Designing a nanobody against the rcdII PH domain

The target was the PH domain of PH domain-containing rcdII from Dictyostelium discoideum.

Target sequence: KIVKEGWLKRKSISSSNQETLEKRYYEISTDGEMREYFDETKQIPTSQYINLDTCFQIDIVTDNPNHPGYSDIKLYIKTNSISPVEIITFSTSSNDCNDWKDTISSLMP

Starting nanobody, numbered sequentially rather than by an antibody scheme: EVQLQASGGGLVQPGGSLRLSCAASGISLSLINTSWYRQAPGKQREVVATISSDGYIYYQDSVEGRFTISRDMAKNTVYLQMNSLKPEDTAVYFCNALLLEKRPKEYWGQGTQVTVSS

In silico complex, binder last:
């Protein structure tokens, strides 16, 4: 069952320290799986997969000065005791950010 | 042992064409989504085109109308026909396979250089 879906921008930093944003369609299921698709038809998933059971921290950076009207959501992921922490950052409108945050937080341990 | 062998790169003038091939072994194209990615120096690797196991196709906006992804199931090979090439298309091109299990599994081929230059 899908509890939240919609567009998010995945933020990344290139080797030249430039921020890039890729708009992708995400869905979150009741079992804590967050999946990425190229568009809202959900016909073609990407390789991006997040098990929210492994997310131990979520941070919000409100009203990012580099992207007015947008806020960042940072997920801190650790899949097991020996893996390094992975940080996955999304950008979404500041108006939508709390709904995403609340949904993700409700599925974290 | 899943393997992807990419080939077909080269040097071509602006407006020219190239065809890239990605031969898969160890897994059938009917079980994977196959993508072409590219990476220019100093830039992140980006998806160019994808064909799903069911035949759905995605193109990045900058290549739509110029590039065509296709496949030959009998040869277990995916192709990228690149027409109207621009200097901005210069990059190393990589073939990628995505096996859709509960946890997606990715396989990468070696890169093939495409250079668009006069």
């Amino acid at each position: 069952k899908i509890v939240k879906e919609g567009w998010l921008k995945r933020k990344s930093i290139s080797s030249s320290n430039q921020e890039t944003l890729e708009k992708r369609y995400y869905e979150i299921s009741t079992d804590g799986e967050m999946r990425e698709y190229f568009d809202e038809t959900k016909q073609i998933p990407t390789s991006q997969y997040i098990n929210l059971d492994t997310c131990f921290q979520i941070d919000i950076v409100t009203d990012n000065p580099n992207h007015p009207g947008y806020s960042d959501i940072k997920l801190y992921i650790k899949t097991n005791s020996i893996s390094p922490v992975e940080i996955i950052t999304f950008s979404t409108s500041s108006n939508d950010c709390n709904d995403w945050k609340d949904t993700i937080s409700s599925l974290m341990p | 042992e899943v393997q992807l062998q990419a080939s077909g790169g080269g040097l071509v003038q602006p407006g020219g064409s190239l065809r890239l091939s990605c031969a898969a072994s160890g897994i059938s194209l009917s079980l994977i989504n196959t993508s072409w990615y590219r990476q220019a120096p100093g830039k992140q690797r980006e998806v160019v085109a994808t064909i799903s196991s069911d035949g759905y196709i995605y193109y990045q906006d900058s290549v739509e109308g110029r590039f065509t992804i296709s496949r030959d199931m009998a040869k277990n090979t995916v192709y990228l026909q690149m027409n109207s090439l621009k200097p901005e298309d210069t990059a190393v091109y990589f073939c990628n396979a995505l096996l859709l299990e509960k946890r997606p599994k990715e396989y990468w081929g070696q890169g093939t250089q495409v250079t668009v230059s006069s």

Every structure and every effect on binding described here was computed, not measured.

The first design made two substitutions in the binder's CDR3, L100F and R103K. L100 had rested against target P45, while R103 had only grazed target Y49. Predicted binding was essentially unchanged. F100 reached target R35 as well as P45, and K103 lay more fully against Y49, but the extra contact apparently added little. The starting nanobody remained the running best.

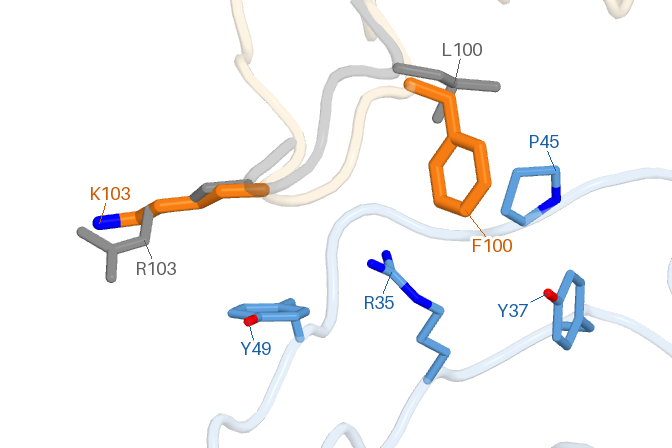
L100F and R103K, with old side chains in gray, new ones in orange, and target R35, Y37, P45 and Y49 in blue. The close-ups each come from a single predicted structure, whose polar contacts are dashed; the description keeps to bonds found in a majority of the models.

The second design changed CDR2 with T50V, S52Y and Y58S. T50 had touched target F38 and I44, S52 had brushed I44, and Y58 had leaned on F38. Predicted binding was greatly reduced, and no reliable complex emerged. Serine at 58 may have removed useful ring contact, or tyrosine at 52 may have crowded the surface, but the effects could not be separated.

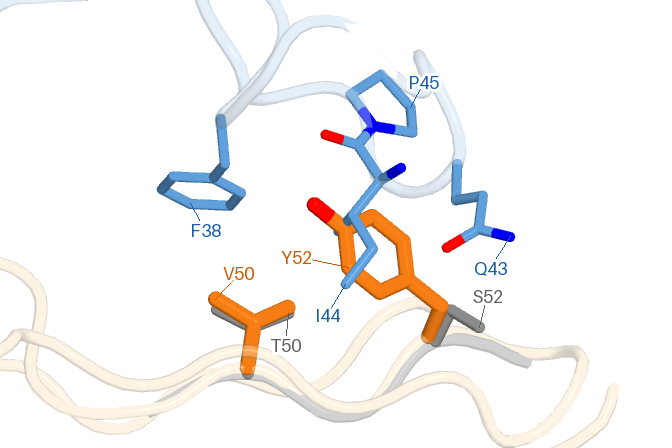
S52Y and T50V overlaid on the earlier pose, with target F38, Q43, I44 and P45.

Next, Y56W in CDR2 was paired with L98G in CDR3. Y56 had lain against target Q43 and I44, and L98 against target T46 and S47. The result was a large reduction in predicted binding. The nanobody could not be placed with confidence. Glycine probably left a gap where leucine had been, and the larger tryptophan may also have fitted poorly.

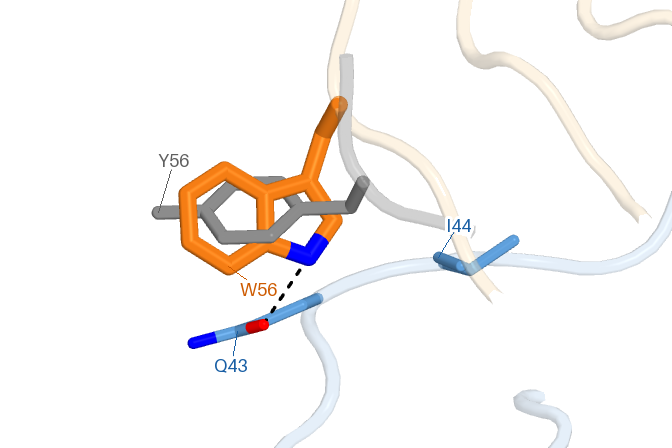
Y56W beside target Q43 and I44.

The fourth design carried K102R and R103P in CDR3. K102 had formed a backbone hydrogen bond with target R35, and R103 had made marginal contact with target Y49. Predicted binding improved. R102 formed a salt bridge with target E33, despite sitting near the positive R35, and P103 settled against Y49. Arginine's broad charged group pairs well with a carboxylate, while proline can stiffen a loop and lie against an aromatic ring, so either could have helped. This became the running best, and both substitutions were carried forward.

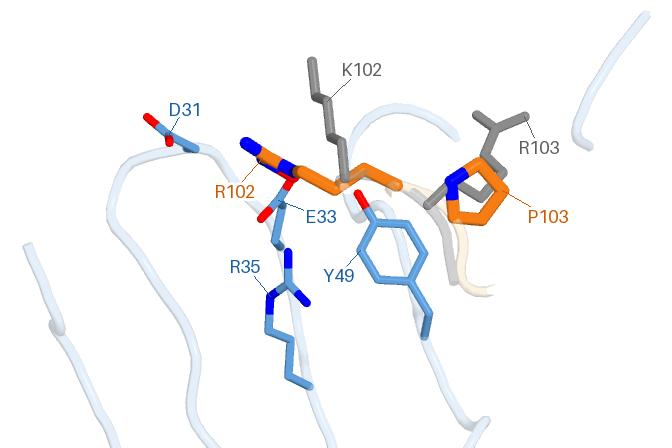
K102R and R103P with target D31, E33, R35 and Y49.

On that background came I57T in CDR2 and L100V in CDR3. I57 had only skimmed target I44, and L100 had contacted target P45. Predicted binding stayed about the same. Both new residues kept those contacts, although binder T50 lost its contact with I44. A smaller hydrophobic residue seemed sufficient at 100, but the running best was not replaced.

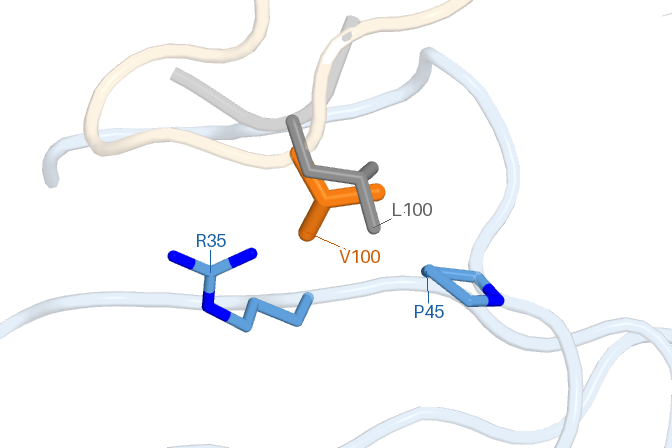
L100V near target R35 and P45.

The sixth design combined L100V with L31D in CDR1 and K105I in CDR3. Of the old residues, only L100 had a steady partner, target P45. Predicted binding was improved. V100 stayed on P45, and binder D31 and I105 made no lasting contact. Elsewhere, binder E101 gained a backbone hydrogen bond to target R35, and R102 added a salt bridge to target D31. The contacts at the substituted positions did not explain the gain, though an indirect adjustment of CDR3 was plausible. All three substitutions joined K102R and R103P in the new running best.

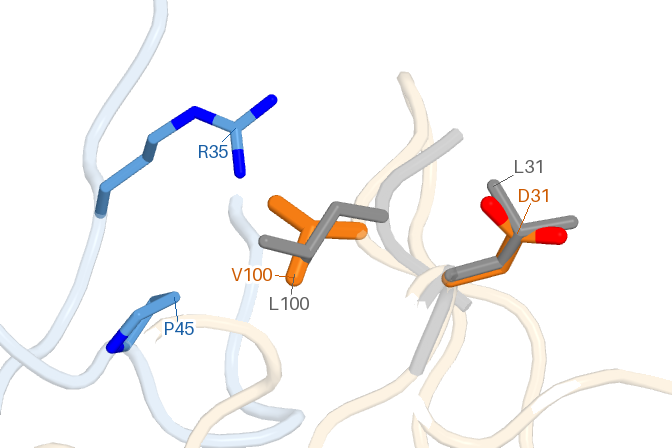
Binder substitutions L100V and L31D, with target R35 and P45.

L98A, V100P and P103Y then altered CDR3 together. L98 had covered target T46 and S47, V100 had met target P45, and P103 had sat against target Y49. Predicted binding fell sharply, leaving no trustworthy pose to inspect. Alanine offers less surface than leucine, and adding one proline while removing another could have reshaped the loop.

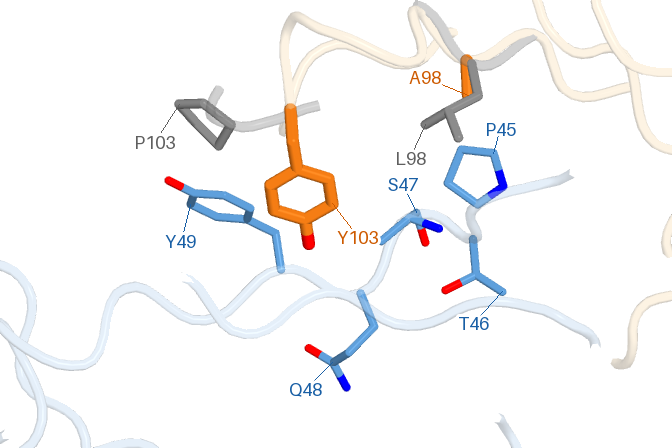
P103Y and L98A overlaid on the earlier pose, with target P45, T46, S47, Q48 and Y49.

The eighth design introduced T50G, Y58V and P103V. T50 and Y58 had shared target F38, with T50 also touching target I44, while P103 had contacted target Y49. Predicted binding was much reduced, and the binding geometry was uncertain. Shrinking two residues around F38 probably left its ring poorly covered, although losing the proline may have mattered too.

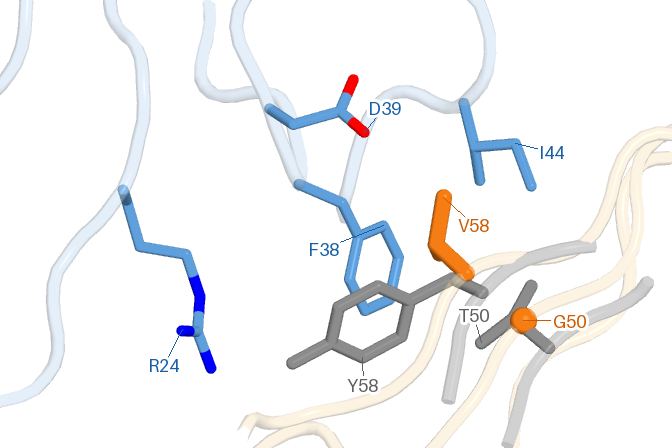
Y58V and T50G with target R24, F38, D39 and I44.

T34S, I57T and E101L placed one substitution in each CDR. T34 had no consistent partner, I57 had grazed target I44, and E101 had made its backbone hydrogen bond to target R35. There was no appreciable change in predicted binding, and the running best stood. S34 and T57 behaved like their predecessors, and L101 kept the hydrogen bond, presumably because that bond did not require the glutamate side chain.

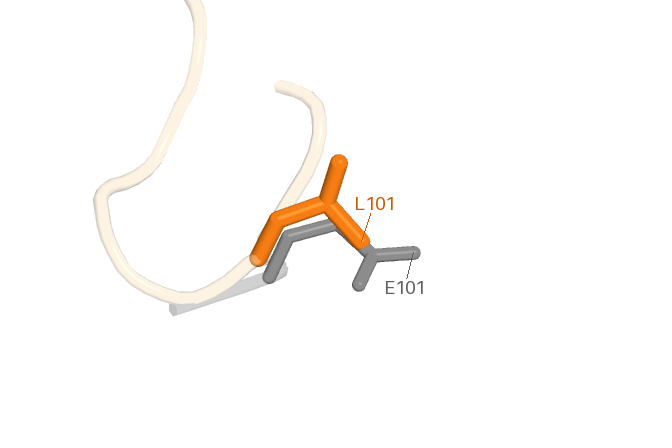
E101L, with no target residue close enough to be drawn.

The tenth design contained Y56G, R102K and E106K. Y56 had contacted target Q43 and I44, R102 had paired with target D31 and E33, and E106 in CDR3 had rested on target S47. Predicted binding dropped steeply, with no dependable model of the complex. Lysine at 102 had been compatible with the starting pose, so removal of the ring at 56 and charge reversal at 106 were the stronger suspects.

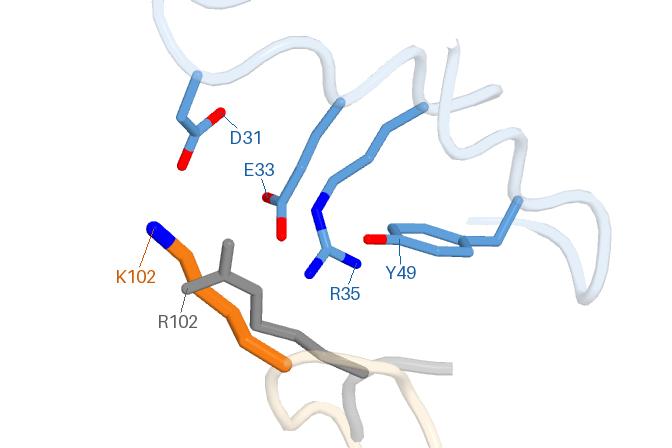
R102K with target D31, E33, R35 and Y49.

Another design combined Y56F, Y58R and E106D. On the target, Y56 had touched Q43 and I44, Y58 had touched F38, and E106 had touched S47. Predicted binding was strongly reduced. R58 still met F38 and formed a salt bridge with target D39, D106 hydrogen-bonded to S47, and binder P104 also reached S47. However, F56 lost I44 and binder T50 lost F38. The new polar interactions apparently could not make up for poorer coverage of those hydrophobic residues.

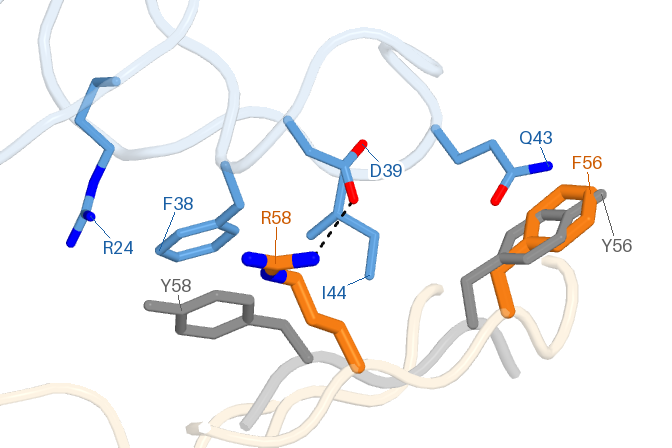
Y58R and Y56F with target R24, F38, D39, Q43 and I44.

The twelfth design made Y56H, I57L and P104N. Y56 had spanned target Q43 and I44, I57 had lightly touched I44, and P104 in CDR3 had lain against target Y49. A large loss of predicted binding followed, and no convincing pose was found. Histidine is smaller and more polar than tyrosine, and asparagine lacks proline's rigid ring, so two separate contact regions may have suffered at once.

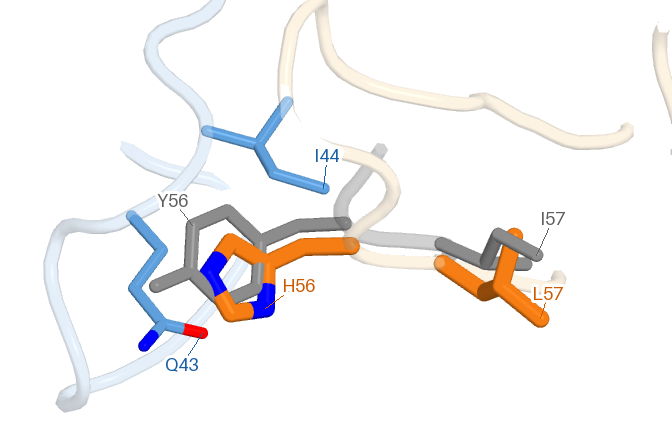
Y56H and I57L beside target Q43 and I44.

Y56E and L98F came next, replacing the tyrosine on target Q43 and I44 and the leucine on target T46 and S47. This pair reduced predicted binding severely. The new contacts could not be assigned reliably. A charged glutamate would be a poor neighbor for I44, and phenylalanine may have been too bulky for the space leucine occupied.

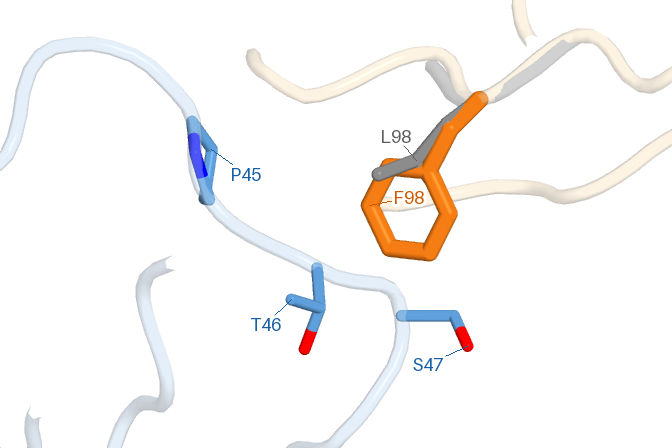
L98F overlaid on the earlier pose, with target P45, T46 and S47.

The fourteenth design paired L29V in CDR1 with I57T. L29 had made no persistent contact, and I57 had been at the edge of target I44. Predicted binding was effectively unchanged, so neither was kept. V29 found no steady partner and T57 remained peripheral. The backbone hydrogen bond between binder E101 and target R35 disappeared, suggesting that it contributed little.

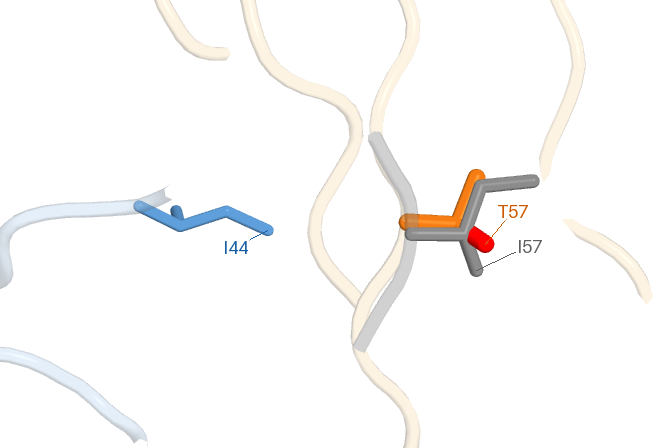
I57T next to target I44.

T50N, Y58I and E101V were then tried together. T50 had contacted target F38 and I44, Y58 had contacted F38, and E101 had made the backbone bond to target R35. Predicted binding was far lower. N50 kept both neighbors, but I58 touched I44 instead of F38. V101 had no stable contact, and binder R102 lost its salt bridge to target D31, although binder L98 gained target P45. Uncovering F38 and loosening the charge pairing were both plausible causes.

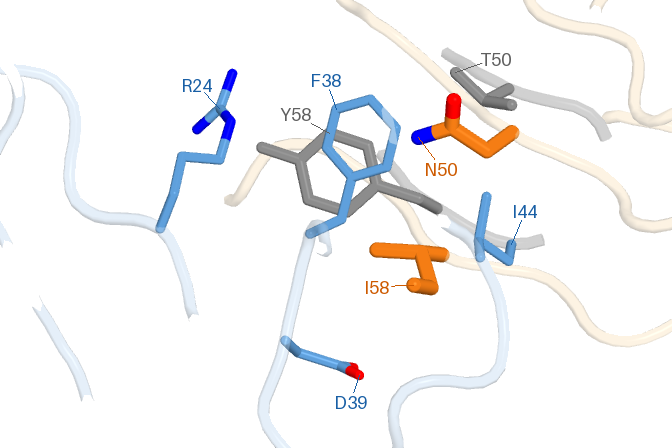
T50N and Y58I with target R24, F38, D39 and I44.

The sixteenth design made Y56F and Y58L, changing the tyrosine on target Q43 and I44 and the one on target F38. Predicted binding was reduced by a wide margin. F56 kept only Q43, while L58 touched F38 and I44. Binder S52 gained contact with I44 and binder P104 with target S47, but binder T50 lost F38. Hydrophobic character alone seemed insufficient here, and the tyrosines' shape or hydroxyl groups probably mattered.

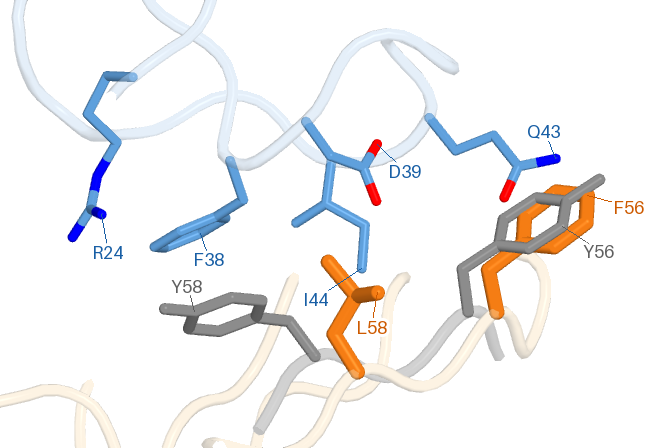
Y58L and Y56F with target R24, F38, D39, Q43 and I44.

Y56T, L98S and P103G made up the next design. On the target, Y56 had rested on Q43 and I44, L98 on T46 and S47, and P103 on Y49. Predicted binding declined heavily, and the nanobody had no well-defined placement. All three replacements were smaller, which likely stripped away contact surface, and glycine may also have loosened CDR3.

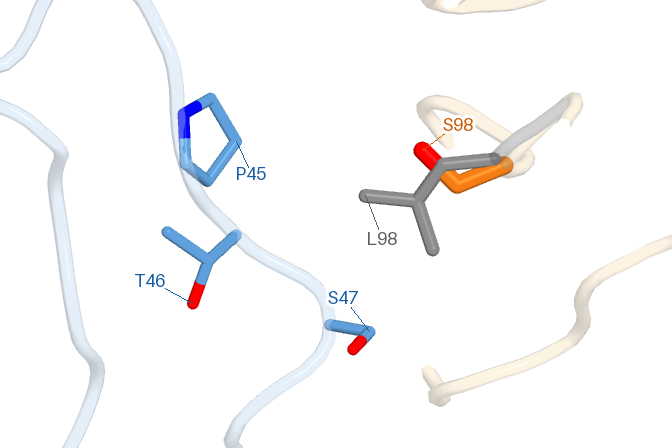
L98S overlaid on the earlier pose, with target P45, T46 and S47.

The eighteenth design combined S52D with Y58I. S52 had just brushed target Q43 and I44, and Y58 had lain against target F38. Predicted binding was greatly reduced, without a credible pose. Isoleucine at 58 had left F38 in an earlier design, and placing aspartate's charge near I44 may have added a further penalty.

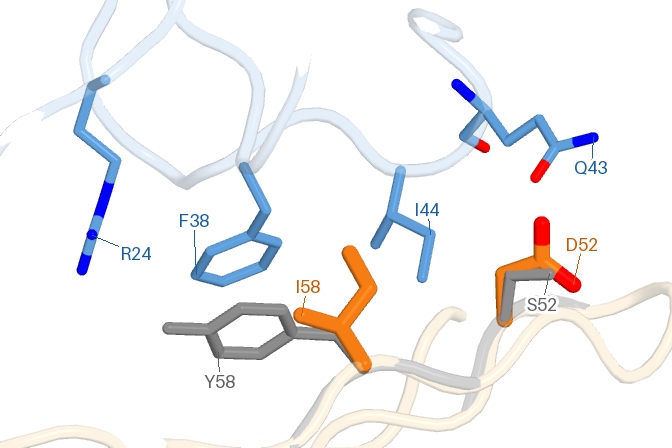
Y58I and S52D overlaid on the earlier pose, with target R24, F38, Q43 and I44.

The best design overall was the sixth, carrying L31D, L100V, K102R, R103P and K105I. Its predicted binding was improved over the start, and its interface was modelled with moderate confidence.

Final sequence: EVQLQASGGGLVQPGGSLRLSCAASGISLSDINTSWYRQAPGKQREVVATISSDGYIYYQDSVEGRFTISRDMAKNTVYLQMNSLKPEDTAVYFCNALLVERPPIEYWGQGTQVTVSS

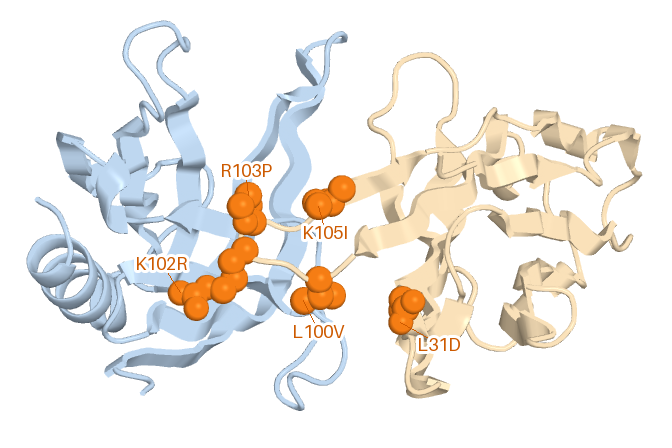
The final complex, with the target in pale blue, the binder in pale orange, and side chains that differ from the start as orange spheres.

For this target, the predictions favored a binder that covered target F38, Q43 and I44 with tyrosines at 56 and 58 and a compact threonine at 50, and that placed leucine at 98 against target T46 and S47. Every design that replaced Y56, Y58 or L98 had much lower predicted binding, although none of these was changed alone. In the binder's framework, V47 also met target F38, and Q44 hydrogen-bonded to target S12 and T20, but neither was varied.

In CDR3, the favored arrangement was arginine at 102 facing target D31 and E33, prolines at 103 and 104 against target Y49, and a hydrophobic residue at 100 on target P45, where valine, leucine and phenylalanine were all tolerated. Binder positions 29, 31, 34, 57 and 105 made little contact and offered room for change. The predictions argued against shrinking or charging the main packing residues, and against trading the fit around target F38 and I44 for additional polar contacts.